The target is a Streptomyces phosphopantetheine-binding protein: MPVDGTTAAEAVLAAFKDVTGDTAPRGLDTLPQDVGEWTSLAHVRLVHAIEQQLGCELPERFLAVGPSLGELAAAAGTGGGTA

The starting binder is an antibody Fv: VH: QVQLPESGPRLVKPSETLSLTCSVSGESSGSRIYSWTWIRQHPGKGLEWIGNIENDGRTAYSPSLKTRLTISIDTSKNQFYLRLNSATAADTAVYYCARIAIILRGRRRYIIGMDVWGQGTTVTVSS VL: DIVMTQSPLSLPVTPGEPASISCRSSQSFLDRIRNVYIDWYLQKPGQSPQLLIYLVSNRASGVPDRFSGSGSGTYFTLKISRVEAEDVGVYYCMQDMHQPPTFGQGTKVEIK

A model of the two together, with the target as the first chain:
């Protein structure tokens, strides 16, 4: 079931705050280098939170630190490969 | 085979800096991603997370210790360090270093938890 | 911070009998989140803690199958199907879902 970009954006920003304890300083443009607490551990938790909250499965290229929050939201909004 | 011995002074005076080293030995490298963690255990009490550091220097700190706390890493020496400024008697504890591993299982990554621990070192903060 | 509350704090056991330790979190780890990072550690007398269970129910390498974990929401359980003398020590649950990671206060298991 696809999730629109607006709904996915809200979920990603909320998950980021929960996982890192930090509000994304550049919103959806936030990159890993913008936030010190966006570690590899945090990214695993973030991906799990996004996938479970939105009922999706992110493509492999998003499972490692690198993408912006906006890129994660866009990938989640395309339906990610779960039912 | 991975060992994480802790070292440093066992007695620290109040207001001074508590400094510890964790030396990583054995075959800890590979394709896995690791987080290097400090944990402490107060006398007669449970476990408290202090913070962790990854090989690229990124850290996460306990909010209660953050203003006094620095964790650093020297990958060329296979060591990571704990520095806790302005020590008080409340910092008296057994300090452990530990390793957290991230594994790839299928296409998904999972955190295993603290799968390797050091033997612990007792630090007493006292006049 | 998420508070993890263990019960009981002291658990005298008879070898061969089952034992159960509970851990309750101050926040629910949402219904939709199945990959919940709840770990269980055992600290045997005079030793460092050792990992028993990760992700609620997965046994760490080398951990006997008499140990099992379960739970969801706010309530998590470690069970020992048949206690052995070597199982004595202090058991800690830990959450690693929200920064900072936090431990329960510990359950001391001892032979009565």

The site centers on a target helix running from S40 to Q53. Heavy-chain CDR-H2 meets its beginning and the preceding loop, CDR-H3 covers the hydrophobic L41 and V44, and the light chain reaches R45, H48, Q52 and nearby D18.

Numbering is sequential along each chain, and residues without a heavy-chain or light-chain label belong to the target. All structures and binding outcomes here are computational estimates, and none has been measured.

## Mutant 1

Heavy-chain R107P+Y110W changes two peripheral CDR-H3 residues: the arginine grazes E60 and L63, the tyrosine V44. Predicted binding is about the same, so the starting design remains the parent. Proline makes similarly faint contacts and tryptophan finds no steady partner, suggesting that neither position contributes much here.

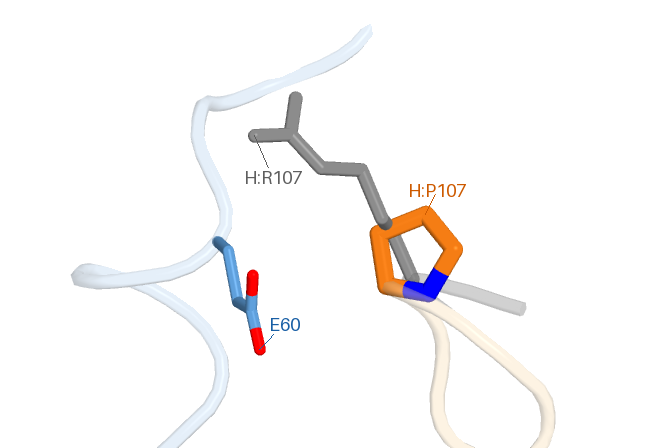
Heavy-chain R107P beside E60, with the old side chain gray, the new one orange and target residues blue. In every panel, a dashed line is a polar contact in that particular model; a bond that most other predictions lack is treated as absent in the text.

## Mutant 2

In heavy-chain T59I+I111L, the original threonine brushes G36, E37 and T39, while the isoleucine rests on L41, V44 and R45. Predicted binding is weaker, and the pair is dropped. Leucine keeps the same partners, the new isoleucine only skims G36, and heavy-chain R109 loses A64. Altered side-chain shape may spoil the fit, but either mutation could be responsible.

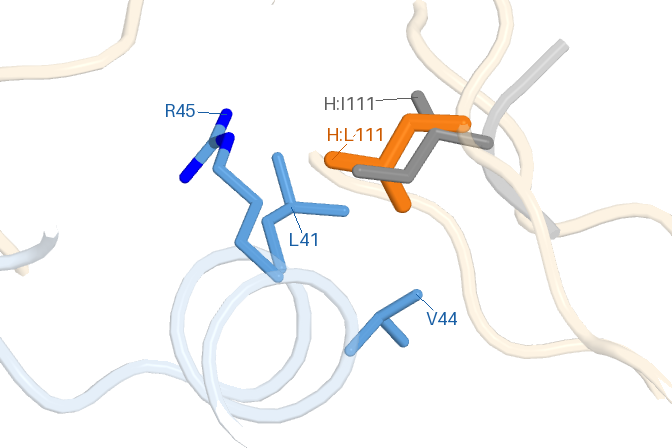
Heavy-chain I111L with L41, V44 and R45.

## Mutant 3

Next is heavy-chain E54N + light-chain N35P+D96E. The glutamate lies against T39 and hydrogen-bonds to the S40 side chain and the backbone of S40 and L41. Light-chain N35 touches H48, and light-chain D96 forms a salt bridge with R45.

The predicted loss is large, and the parent stays. No reliable pose emerges. Removing a charge from the start of the helix is one plausible cause, though proline could also distort CDR-L1.

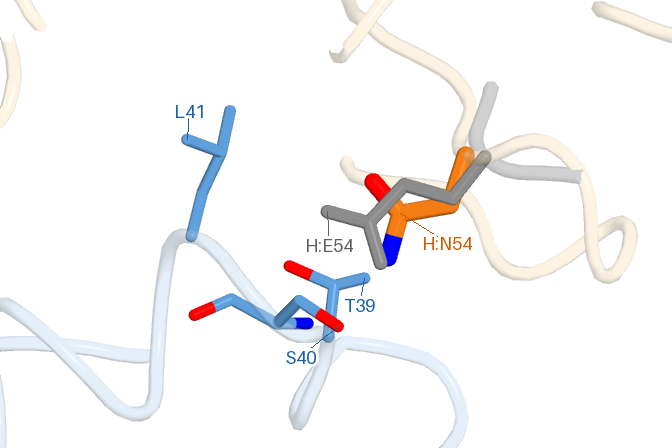
Heavy-chain E54N with T39, S40 and L41.

## Mutant 4

Heavy-chain E54H + light-chain R32S replaces the same glutamate and an arginine that skirts Q52 through G55. The calculation strongly disfavors the pair, which is discarded. The binder cannot be placed confidently, perhaps because histidine cannot reproduce a carboxylate's hydrogen bonds.

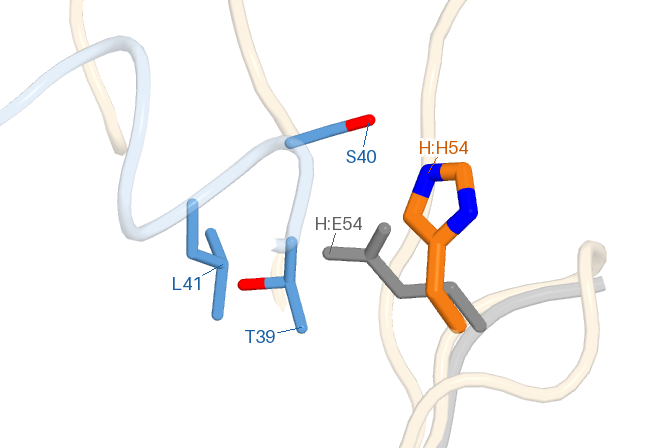
Heavy-chain E54H overlaid on the parent's pose, with T39, S40 and L41.

## Mutant 5

Heavy-chain R58Y+R108H+R109I removes three arginines. The first hydrogen-bonds to the backbone of P32 and V35, the second pairs with E51, and the third lies on V44 and A64. Predicted binding is far weaker, so the parent stands. There is no trustworthy pose to inspect. Lost polar interactions are a reasonable guess, but no single mutation can be blamed.

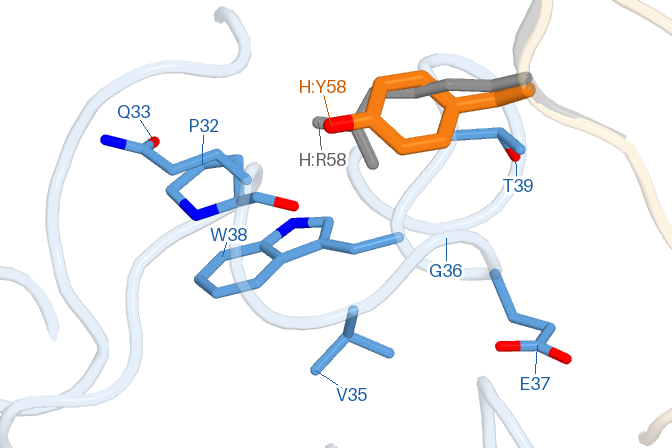
Heavy-chain R58Y overlaid on the parent's pose, near P32, V35 and T39.

## Mutant 6

Light-chain R32Y alone changes the CDR-L1 arginine that loosely borders Q52 through G55. Predicted binding is stronger, and this becomes the parent. Tyrosine settles against Q52, probably because a flat ring offers the glutamine a better packing surface than a flexible, charged chain does.

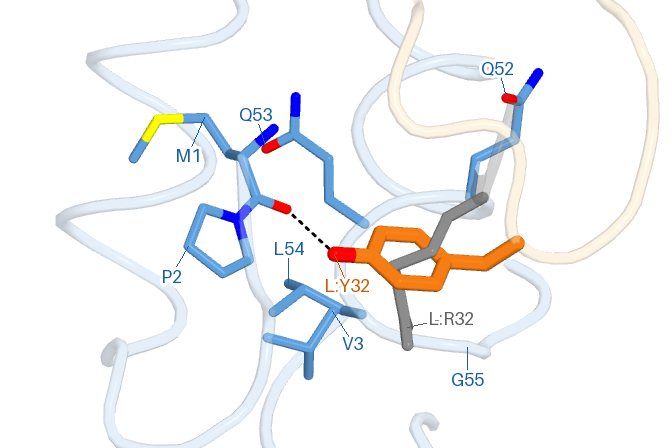
Light-chain R32Y near Q52, Q53, L54 and G55.

## Mutant 7

Light-chain N35H+Y37D alters two neighbors of H48. In this parent, the tyrosine hydrogen-bonds to H48 and also leans on R45. The predicted effect is neutral, and neither mutation is kept. Histidine contacts H48 and Q52, and aspartate forms a salt bridge with R45. These gains may simply offset losing the ring's contacts and a backbone hydrogen bond from heavy-chain R109 to H48.

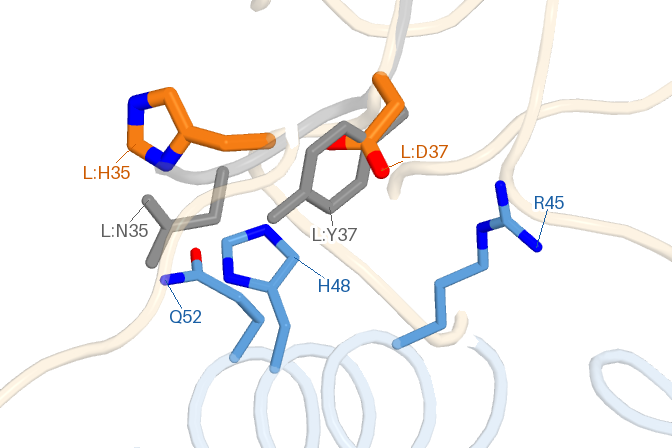
Light-chain N35H+Y37D with R45, H48 and Q52, the parent overlaid on the new pose.

## Mutant 8

Heavy-chain E54R reverses the charge of the residue bonded to S40 and L41. It is predicted to destabilize the complex severely and is rejected. No dependable pose remains, and here one mutation accounts for it. A helix's first turn exposes backbone NH groups, which likely suit a hydrogen-bond acceptor such as glutamate far better than a bulky, positive donor.

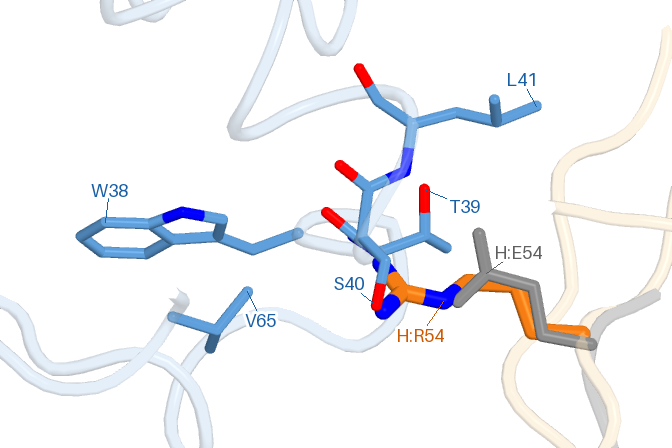
Heavy-chain E54R overlaid on the parent's pose, near T39, S40 and L41.

## Mutant 9

Heavy-chain E54N + light-chain M97N changes that glutamate along with a methionine in marginal contact with D18, V19 and R45. The predicted effect is strongly negative, leaving the parent in place. The pose is uncertain, but the result fits the idea that a shorter, neutral amide cannot stand in for the glutamate.

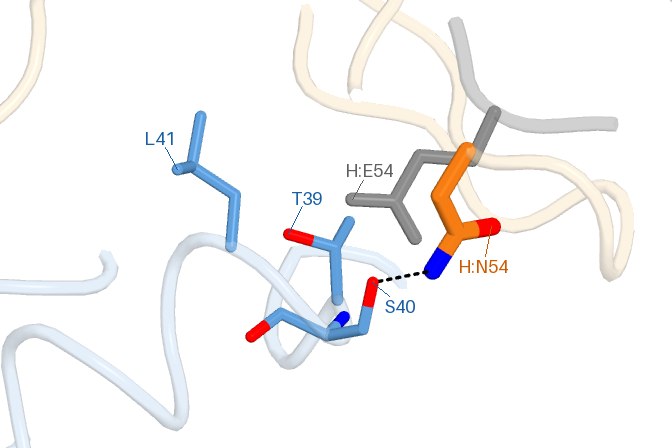
Heavy-chain E54N beside T39, S40 and L41.

## Mutant 10

In heavy-chain R109Y + light-chain D31R, the outgoing arginine touches V44 and A64 and bonds through its backbone to H48, while the aspartate hardly reaches Q52. The result is a predicted gain, and both mutations carry forward. Tyrosine covers V44 and L63, and the new arginine pairs with D18 and lies against Q53. Better hydrophobic coverage and the added salt bridge could each contribute.

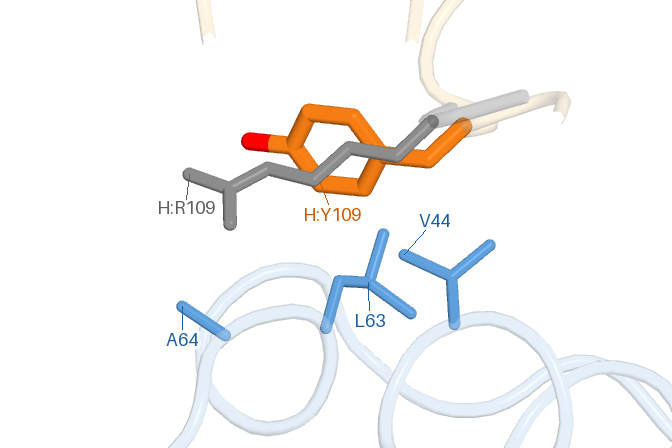
Heavy-chain R109Y with V44, L63 and A64.

## Mutant 11

Heavy-chain E54A + light-chain N35R replaces the glutamate at S40 and L41 and the asparagine at H48. Predicted binding is much weaker, so both are left behind. Arginine keeps contact with H48 and makes a backbone hydrogen bond to Q52, but alanine only grazes S40, and light-chain M97 loses A49. The missing glutamate hydrogen bonds are the likeliest cause.

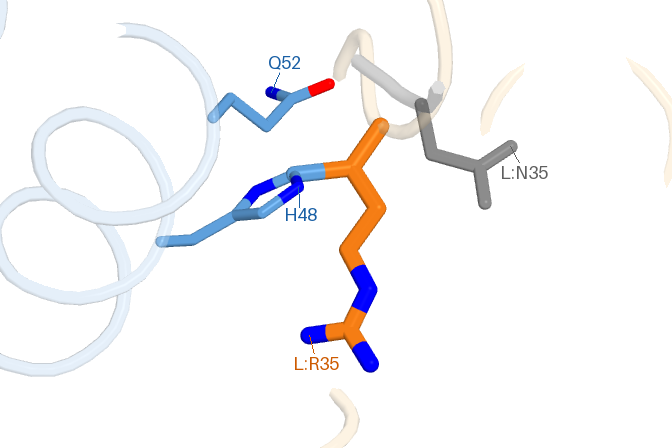
Light-chain N35R with H48 and Q52.

## Mutant 12

Light-chain R34G removes the side chain from a residue whose backbone hydrogen-bonds to Q52. Predicted binding is essentially unchanged, and the parent is retained. Glycine makes the same bond, which suggests the arginine side chain is dispensable.

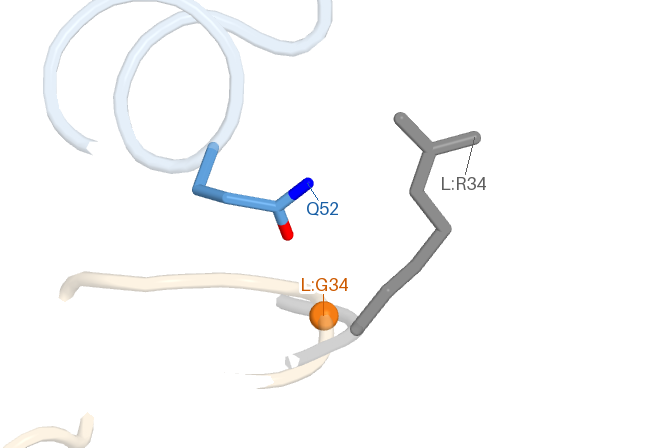
Light-chain R34G beside Q52.

## Mutant 13

Heavy-chain I33Y + light-chain M97T changes an isoleucine resting on S40 and a methionine that now sits against H48 and A49. The pair is disfavored by the calculation and set aside. Tyrosine still meets S40, whereas threonine merely brushes D18 and V19, and heavy-chain R108 loses its bond to L58. Threonine may be too short to reach H48 and A49, although its effect is not isolated.

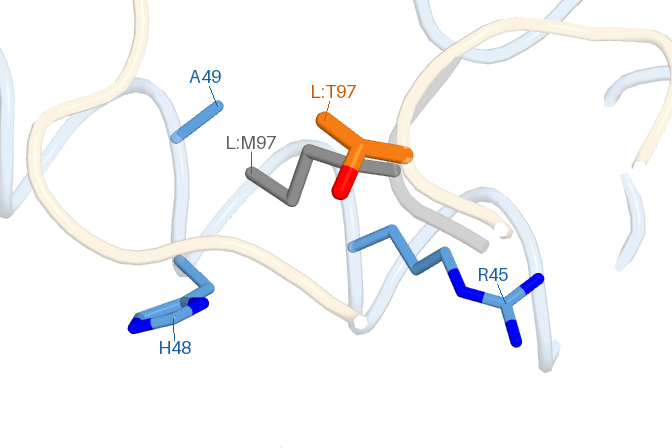
Light-chain M97T with R45, H48 and A49.

## Mutant 14

Heavy-chain A60N + light-chain I33G+D96S replaces an alanine just touching E37, an isoleucine just touching Q52, and the aspartate paired with R45. The combination is predicted to stabilize the complex and becomes the parent.

Asparagine fits against E37 and hydrogen-bonds to its backbone. Serine hydrogen-bonds to R45 in place of the salt bridge. Glycine has no lasting contact but may let CDR-L1 shift, since light-chain N35 gains a bond to Q52 as light-chain R34 loses one. The credit cannot be divided among the three.

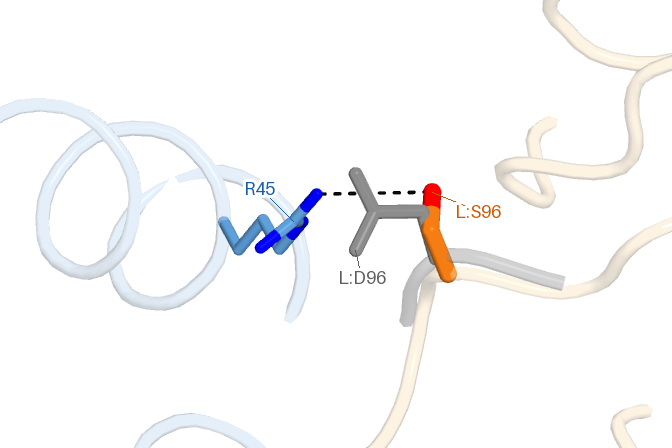
Light-chain D96S beside R45.

## Mutant 15

In heavy-chain R108L + light-chain Q99T, the arginine starts with salt bridges to E51 and E57 and a bond to the L58 backbone. The glutamine contacts V19 and T20 and shares a backbone hydrogen bond with D18. The calculation shows little difference, so the parent stays.

Leucine has no steady contact, but heavy-chain R107 takes over E51 and heavy-chain L104 reaches L63 and A64. Threonine keeps the D18 bond and adds one to the V19 backbone. These changes may compensate for the lost arginine.

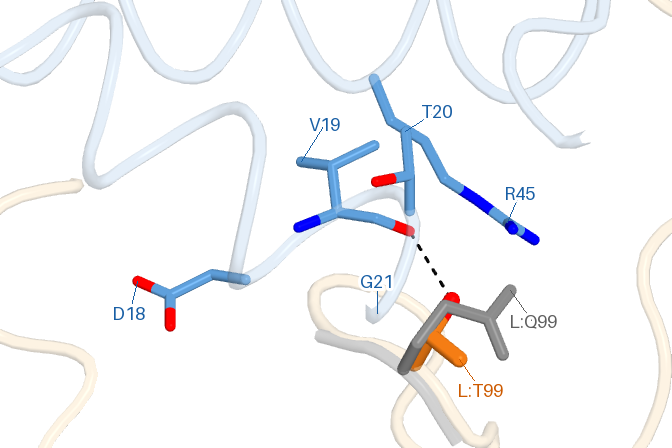
Light-chain Q99T with D18, V19, T20 and G21.

## The resulting design

Mutant 14 is the best overall, with predicted binding far stronger than at the start. It carries heavy-chain A60N+R109Y and light-chain D31R+R32Y+I33G+D96S.

Its sequence is: VH: QVQLPESGPRLVKPSETLSLTCSVSGESSGSRIYSWTWIRQHPGKGLEWIGNIENDGRTNYSPSLKTRLTISIDTSKNQFYLRLNSATAADTAVYYCARIAIILRGRRYYIIGMDVWGQGTTVTVSS VL: DIVMTQSPLSLPVTPGEPASISCRSSQSFLRYGRNVYIDWYLQKPGQSPQLLIYLVSNRASGVPDRFSGSGSGTYFTLKISRVEAEDVGVYYCMQSMHQPPTFGQGTKVEIK

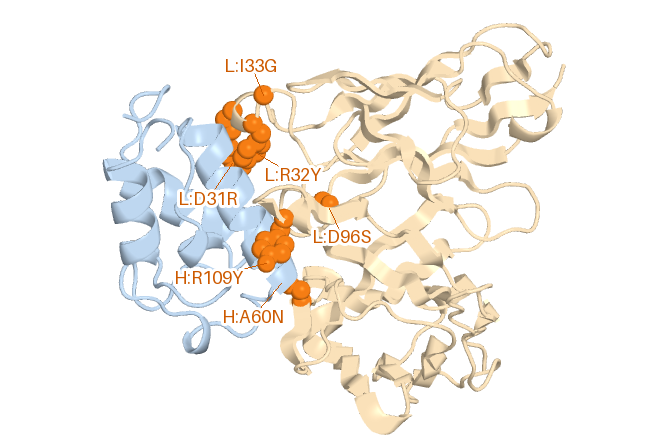
The final complex, with the target pale blue, the binder pale orange and side chains that differ from the start as orange spheres.

Above all, the predictions favor glutamate at heavy-chain 54, accepting hydrogen bonds from S40 and L41. Beside it, they favor hydrophobic cover for L41, V44 and L63, supplied by heavy-chain I100, I102, I111 and Y109. The stretch from P32 to E37 takes polar partners in heavy-chain R58, N60 and K66.

On the light-chain side, the calculation favors tyrosine at position 32 against Q52, the only gain traced to a single mutation. The best design also has light-chain R31 opposite D18, light-chain M97 against H48 and A49, and light-chain S96 at R45, where a neutral hydrogen-bonding partner appears sufficient.

The predictions argue most strongly against replacing heavy-chain E54 with a neutral or positive residue, or stripping heavy-chain R58, R108 and R109 together. More tentatively, they discourage reshaping heavy-chain I111 or shortening light-chain M97.